# A nanobody against a Nonomuraea cupin

## The target and its site

Our target is a cupin from Nonomuraea, or possibly one domain of that protein.

Target sequence: MESPKYSRSDAFVVRPDEKGVIYEYPNQSHALRISYMEVNGRRPGEPGKAFLEEDCTFAIYIIDGAGTIWIEGEEFKLGAQDVATVLAGKRWYVEGNLKYVTATTPAFYPEQSTMVDVNPG

The binder is a nanobody of 115 residues.

Starting sequence: QVQLVESGGALVQPGGSLRLSCAASGFTFSIYDMRWYRQAPGKEREWVAGMFVFYDVTSYEDSVKGRFTISRDDARNTVYLQMNSLKPEDTAVYYCNVYSRRDYWGQGTQVTVSS

Every structure here is modelled, and each effect rests on a computed assessment of the interface, with nothing measured. Numbering runs sequentially along each chain, without an antibody scheme.

The site spans the target's N-terminal stretch, a loop carrying Pro26 and Asn27, nearby Arg33 and Phe51, and the segment from Phe108 to Met115. The nanobody's framework lies against the N-terminal stretch, CDR2 covers target Phe12, Val14 and Phe51, and CDR1 and CDR3 meet target residues 108 to 111.

All replacements are in the binder. We compare each mutant with the template, meaning the best design so far.

## CDR3 and the surface around target Arg33

We begin with Tyr55Ile+Ser59Ala+Tyr99Arg, which is predicted to destabilize the complex. The model cannot place this mutant reliably, so we reason from the template. There, binder Tyr55 rests on target Pro16, binder Ser59 hydrogen-bonds to the backbone of target Val13, and binder Tyr99 lies against target Arg33, Phe108 and Tyr109. Alanine has no hydroxyl to offer, and an arginine beside target Arg33 may be repelled.

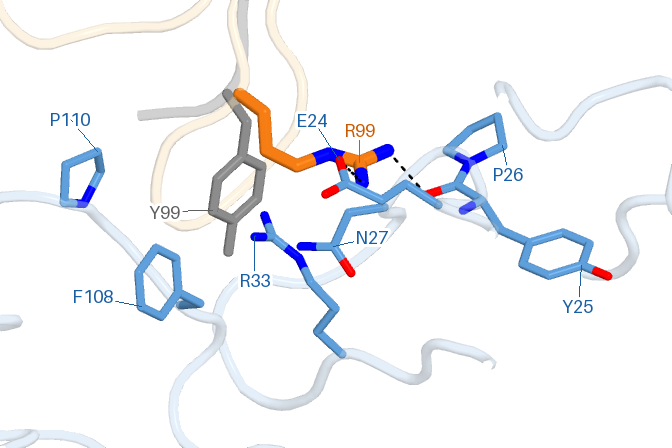
Tyr99Arg near target Asn27, Arg33 and Phe108, with the old side chain gray, the new one orange and target residues blue. Only one of the repeated predictions is pictured each time, with dashes for its possible hydrogen bonds; the discussion ignores those that don't recur across predictions.

With Tyr55Phe+Tyr99Trp+Asp103Tyr, predicted binding is weaker. Again the pose is uncertain. In the template, binder Asp103 touches target Pro26 and hydrogen-bonds to the backbone of target Asn27. Larger rings at both 99 and 103 could crowd this loop, though we cannot exclude an effect of the hydroxyl lost at 55.

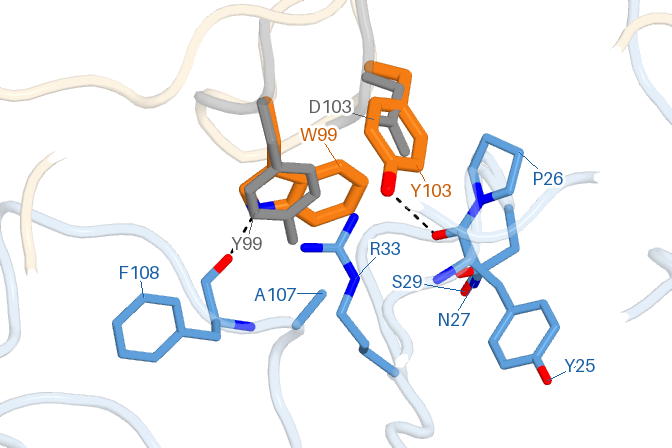
Tyr99Trp+Asp103Tyr beside target Pro26, Asn27, Arg33 and Phe108.

Next comes Ser59Val+Tyr99Arg+Ser100Lys, and predicted binding is much weaker. No dependable pose emerges. Binder Ser100 has no consistent partner to lose, but this mutant brings two positive charges toward target Arg33 and removes the hydroxyl at 59. Either could contribute.

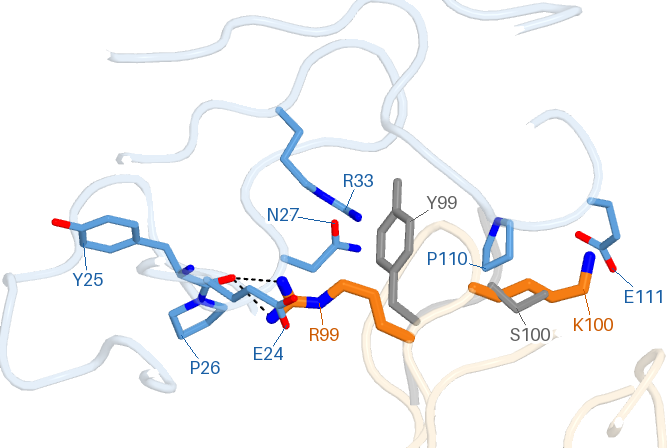
Tyr99Arg+Ser100Lys with target Glu24, Asn27, Arg33 and Glu111.

## CDR2 and its neighbouring loops

Ile31Gly+Phe52Ser+Phe54Leu is predicted to stabilize the complex substantially. Binder Ser52 still touches target Phe12 and Val14, while binder Leu54 keeps target Phe51 and trades Met115 for Ser113. Gly31 only grazes the target. Elsewhere, binder Arg35 gains a salt bridge to target Glu24 and binder Tyr55 reaches target Arg43, although binder Tyr32 loses its hydrogen bond to target Glu111. Shedding two bulky rings may let CDR2 settle better. All three replacements enter the template.

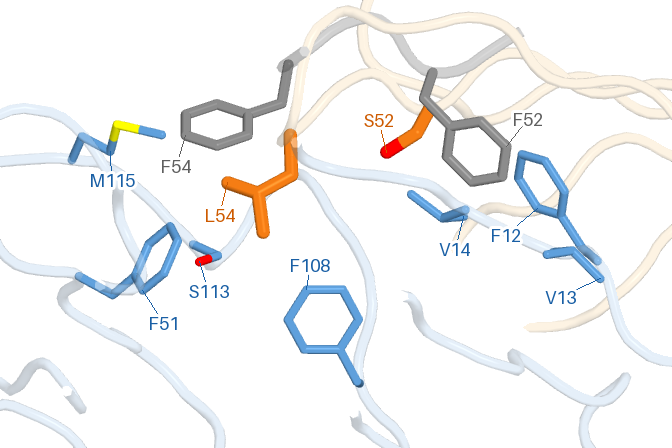
Phe52Ser+Phe54Leu against target Phe12, Val14, Phe51 and Ser113.

For Ser52Thr+Ser59Phe+Tyr99Pro, predicted binding is far weaker. The mutant has no trustworthy pose. Template Tyr99 hydrogen-bonds to target Asn27, Arg33 and the backbone of Phe108; proline cannot make those bonds and may distort CDR3. Phenylalanine at 59 gives up the bond to target Val13, and threonine adds a branch beside target Phe12.

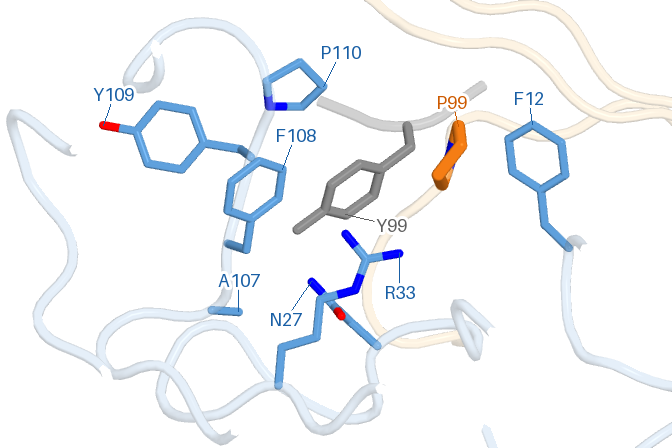
Tyr99Pro, laid onto the template's pose, near target Asn27, Arg33 and Phe108.

Gly50Met+Leu54Ser+Arg102Tyr is predicted to destabilize the complex severely. Without a reliable pose, we have three candidate reasons. Methionine adds bulk where binder Gly50 just brushes target Phe12, serine withdraws the greasy side chain from target Phe51, and tyrosine cannot keep binder Arg102's salt bridge to target Glu2.

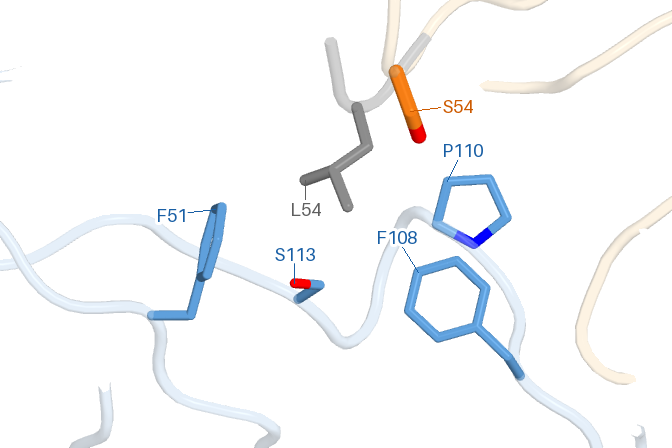
Leu54Ser beside target Phe51, Phe108, Pro110 and Ser113.

Gly31Ile+Leu54Val+Tyr99Leu leaves predicted binding essentially unchanged. The shorter Val54 loses steady contact, and Leu99 keeps target Asn27 and Arg33 but drops the tyrosine's hydrogen bonds. Meanwhile, binder Ile31 settles on target Pro110 and Glu111, and binder Tyr32 regains its bond to Glu111. Gains in CDR1 may offset the losses. We keep the template.

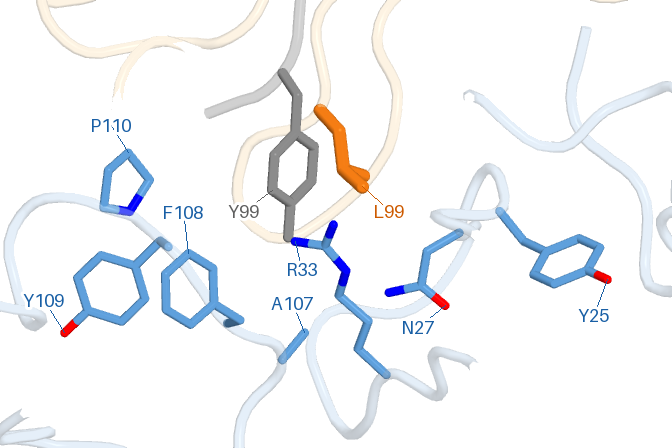
Tyr99Leu among target Asn27, Arg33, Phe108 and Tyr109.

## The charged residues of CDR1 and CDR3

With Tyr99Leu+Arg101Lys+Arg102Ser, predicted binding becomes much weaker. The model finds no convincing placement. Template Arg101 forms a salt bridge with target Asp55 and a hydrogen bond with target Tyr109, which lysine may not reproduce, and serine at 102 forfeits the pairing with target Glu2. Since Leu99 was just tolerated, suspicion falls on the arginine replacements.

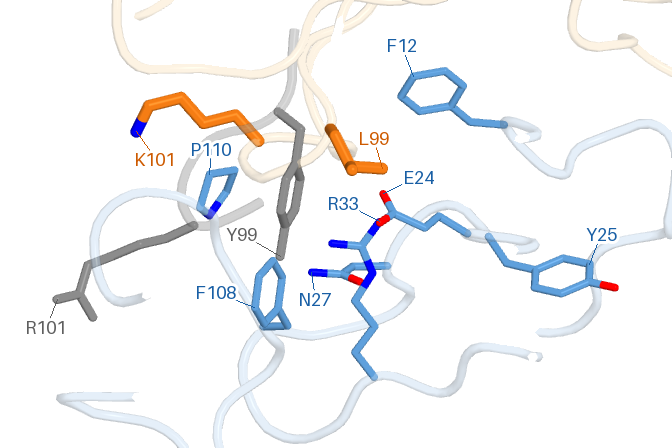
Tyr99Leu+Arg101Lys, laid onto the template's pose, with target Asn27, Arg33, Phe108 and Pro110.

Asp33Trp+Ser52Trp+Asp103Glu is predicted to destabilize the complex greatly. Binder Asp33 sits near the like charge of target Glu24, so replacing it might look attractive. But two tryptophans may overfill the space around target Phe12 and Val14. The pose is unresolved, so crowding remains an inference, and the conservative change at 103 cannot be judged separately.

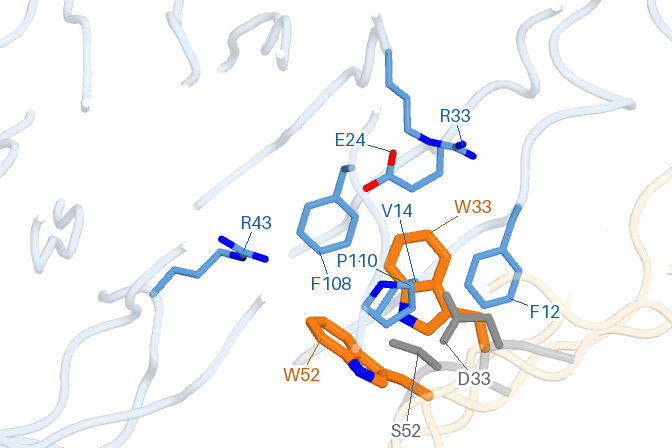
Asp33Trp+Ser52Trp near target Phe12, Val14, Glu24 and Arg33.

Predicted binding stays about level with Tyr32Lys+Arg101Phe+Asp103Val. Binder Lys32 adds a salt bridge to target Glu111. Phe101 gives up the bridge to target Asp55 but lies against target His30 and Tyr109, and Val103 stays on target Pro26 while its backbone bonds to target Gln28. Binder Tyr99 loses its bonds to target Arg33 and Phe108. The exchanges appear to balance, and the template stands.

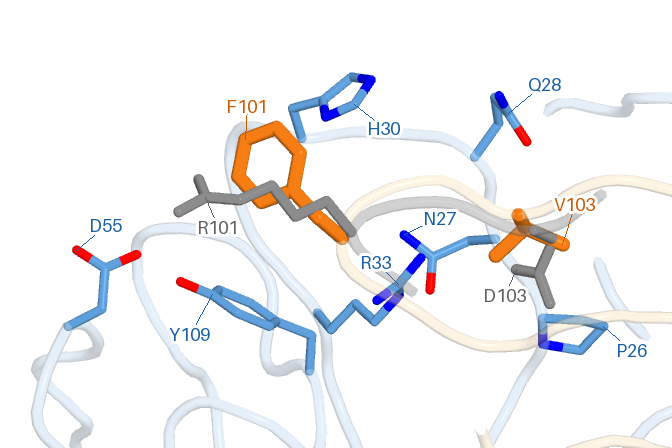
Arg101Phe+Asp103Val with target Pro26, Gln28, His30, Asp55 and Tyr109.

For Tyr32Ser+Ser100Ala+Asp103Glu, predicted binding is stronger. Binder Ser32 hydrogen-bonds to target Glu111, taking over a partner that position 100 releases. Glu103 keeps the bond to the backbone of target Asn27, now also packs against that residue, and forms a salt bridge with target Arg33. Its extra methylene may improve the fit along this loop, though no mutant isolates it. We carry all three forward.

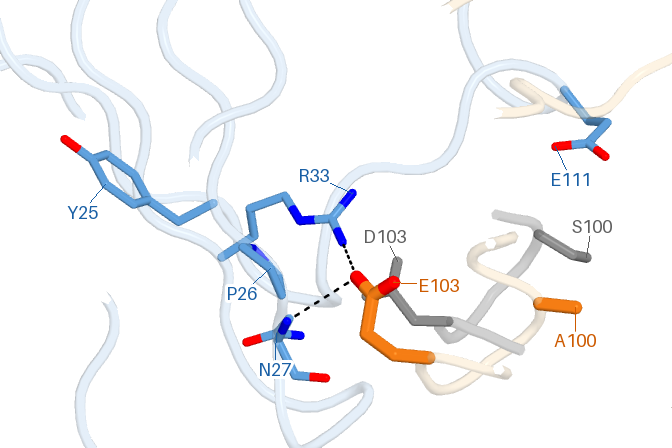
Ser100Ala+Asp103Glu beside target Pro26, Asn27, Arg33 and Glu111.

## The patch around target Phe51 and Pro110

Leu54Tyr+Tyr99Leu+Glu103Asp is predicted to destabilize the complex. Binder Tyr54 leaves target Phe51 for Phe108 and Pro110, and hydrogen-bonds to Ser113. Leu99 lacks the tyrosine's bond to target His30. Asp103 retains the salt bridge to target Arg33 but loses target Asn27. Binder Ser32 and Tyr55 also let go of target Glu111 and Arg43, respectively, so the larger ring may be shifting its neighbours.

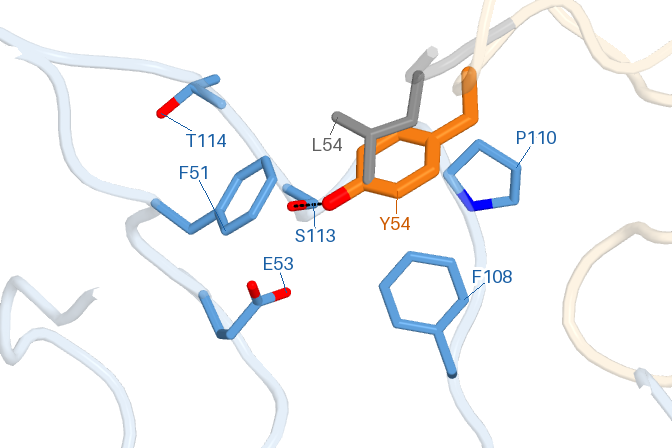
Leu54Tyr near target Phe51, Phe108, Pro110 and Ser113.

Now take Gly31Pro+Asp56Asn+Tyr99Leu, which is predicted to stabilize the complex. Binder Pro31 rests against target Glu111, and Leu99 moves to target Pro110, abandoning the tyrosine's partners. Asn56 removes a charge but, like the aspartate, makes no lasting contact. Binder Val53 and Leu54 gain target Pro110 and Phe108, respectively, while binder Ser32 loses its hydrogen bond. A stiffer CDR1 and better nonpolar packing are plausible reasons. This mutant becomes the template.

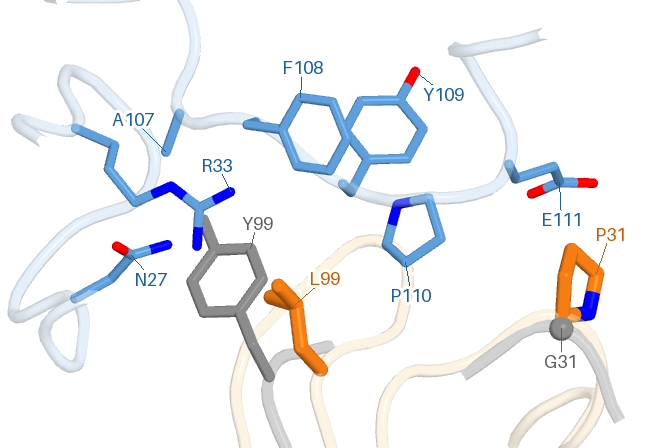
Gly31Pro+Tyr99Leu with target Arg33, Phe108, Pro110 and Glu111.

Predicted binding is far weaker for Asp33Val+Leu54Val+Ser59Thr. Its placement is uncertain. Template Leu54 spans target Phe51, Phe108, Ser113 and Thr114, probably beyond valine's reach, yet Val54 was tolerated earlier. The other changes may therefore matter: valine alters the residue touching target Pro110, and threonine's methyl could disturb the bond to target Val13.

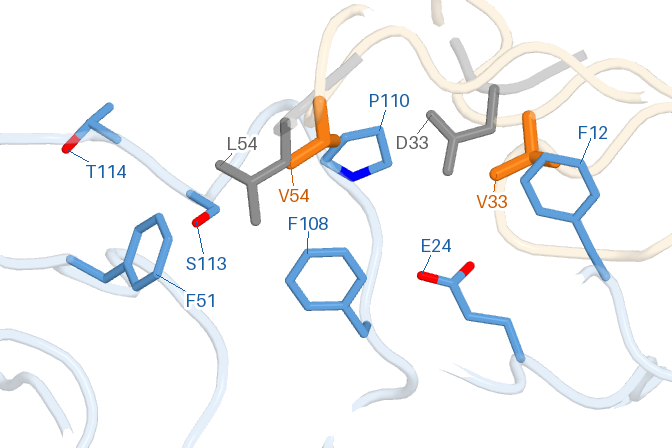
Asp33Val+Leu54Val near target Glu24, Phe51, Phe108 and Pro110.

## The target's Pro26 loop and Val14 strand

Asp33Ala+Arg102Lys+Glu103Pro is predicted to destabilize the complex sharply. Binder Ala33 no longer reaches target Pro110, although Lys102 still touches target His30. Pro103 shifts to target Gln28, losing Pro26 and the bond to Asn27; proline has neither a carboxylate nor a backbone NH to offer. CDR2 also loses contacts with target Phe12, Phe108 and Pro110, suggesting that the disturbance spreads.

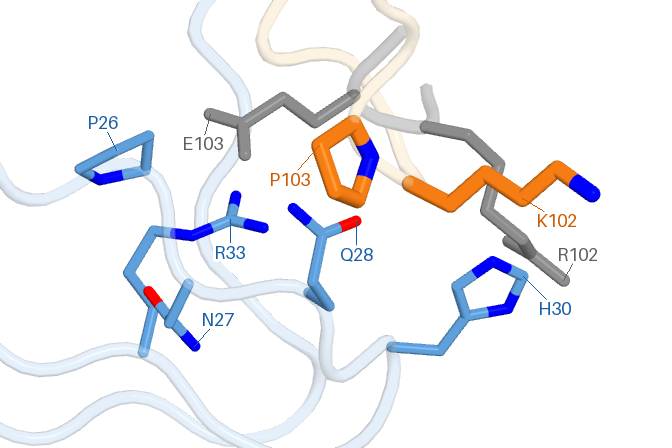
Arg102Lys+Glu103Pro beside target Pro26, Asn27, Gln28 and His30.

Arg35Lys+Leu54Asn+Tyr55Val makes predicted binding much weaker. We get no credible pose. In the template, binder Arg35 lies on target Phe12 and pairs with target Glu24, while binder Tyr55 covers target Val14, Pro16, Ile22, Arg43 and Phe51. Valine is probably too small for that surface, asparagine too polar for Leu54's aromatic neighbours, and lysine an imperfect substitute for arginine's flat head.

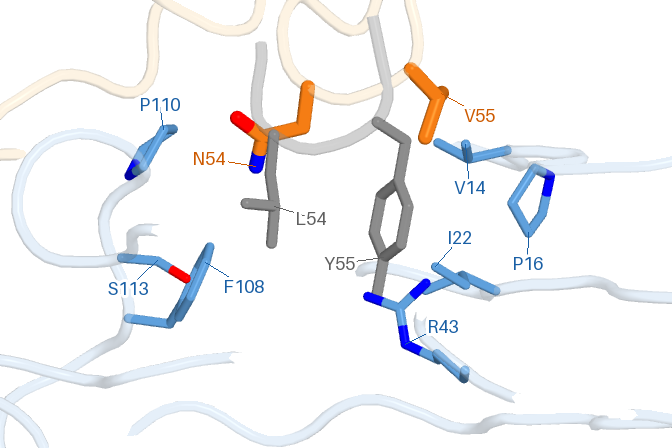
Leu54Asn+Tyr55Val with target Val14, Pro16, Ile22, Arg43 and Phe108.

With Ser52Met+Leu54Met+Glu103Asp, predicted binding is weaker. Binder Met52 extends to target Ile22 and Glu24, but Met54 loses target Ser113 and Thr114. Asp103 keeps its hydrogen bond and gains a salt bridge to target Arg33, yet no longer packs against target Asn27. Binder Asp33 and Val53 leave target Pro110, and binder Tyr55 leaves target Val14. Extra bulk at 52 may displace its neighbours.

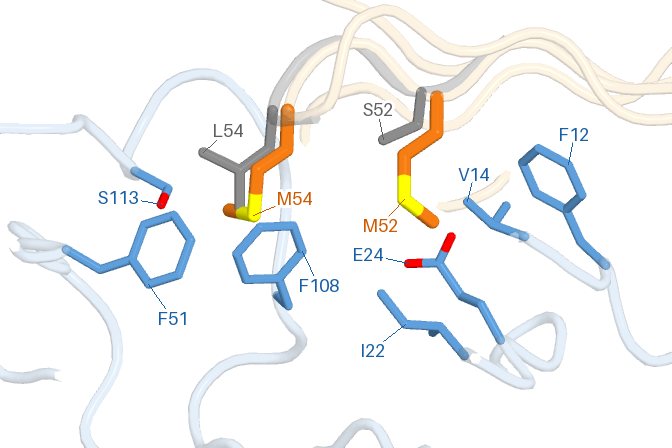
Ser52Met+Leu54Met against target Phe12, Val14, Ile22, Glu24 and Phe51.

## The whole interface

The best design is the template we reached with Gly31Pro+Asp56Asn+Tyr99Leu. Relative to the start, it carries Ile31Pro+Tyr32Ser+Phe52Ser+Phe54Leu+Asp56Asn+Tyr99Leu+Ser100Ala+Asp103Glu. Its predicted binding is much stronger, and its interface is modelled with confidence.

Final sequence: QVQLVESGGALVQPGGSLRLSCAASGFTFSPSDMRWYRQAPGKEREWVAGMSVLYNVTSYEDSVKGRFTISRDDARNTVYLQMNSLKPEDTAVYYCNVLARREYWGQGTQVTVSS

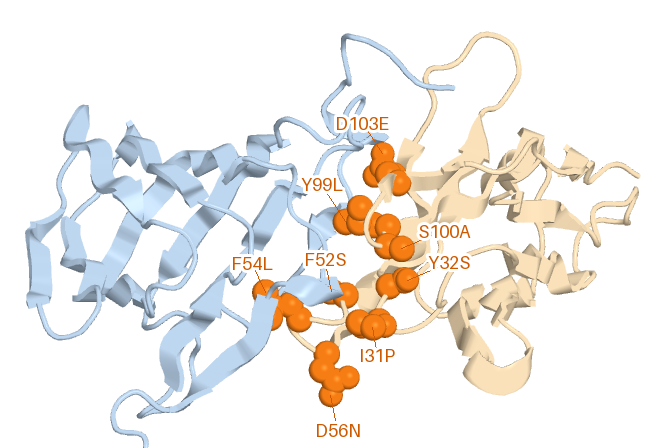
The final complex, with the target pale blue, the binder pale orange and side chains that differ from the start as orange spheres.

So what does this target want? Because replacements always come in groups, these preferences are inferences. The modelled interface rests on binder Tyr37, Glu44, Arg45, Trp47, Tyr95 and Trp105, framework residues that hold the target's N-terminal stretch and are never varied here.

In CDR2, the predictions favor a small serine at 52 over target Phe12 and Val14, leucine at 54 between target Phe51 and Phe108, tyrosine at 55 across the patch around target Pro16, and serine at 59 for the backbone of target Val13. In CDR1, they favor proline at 31 against target Glu111, arginine at 35 paired with target Glu24, and keeping aspartate at 33 despite the nearby like charge.

In CDR3, they favor glutamate at 103 along target Pro26 and Asn27, and keeping arginine at 102. Position 99 accepts tyrosine or leucine, and 101 accepts arginine or phenylalanine against target Tyr109.

The predictions argue against bulk at 52, polar side chains at 54, any tested change at 55 or 59, arginine at 99 beside target Arg33, and proline at 99 or 103. Above all, they favor side chains that let their neighbours stay seated, since a new hydrogen bond or salt bridge does not by itself ensure stronger predicted binding.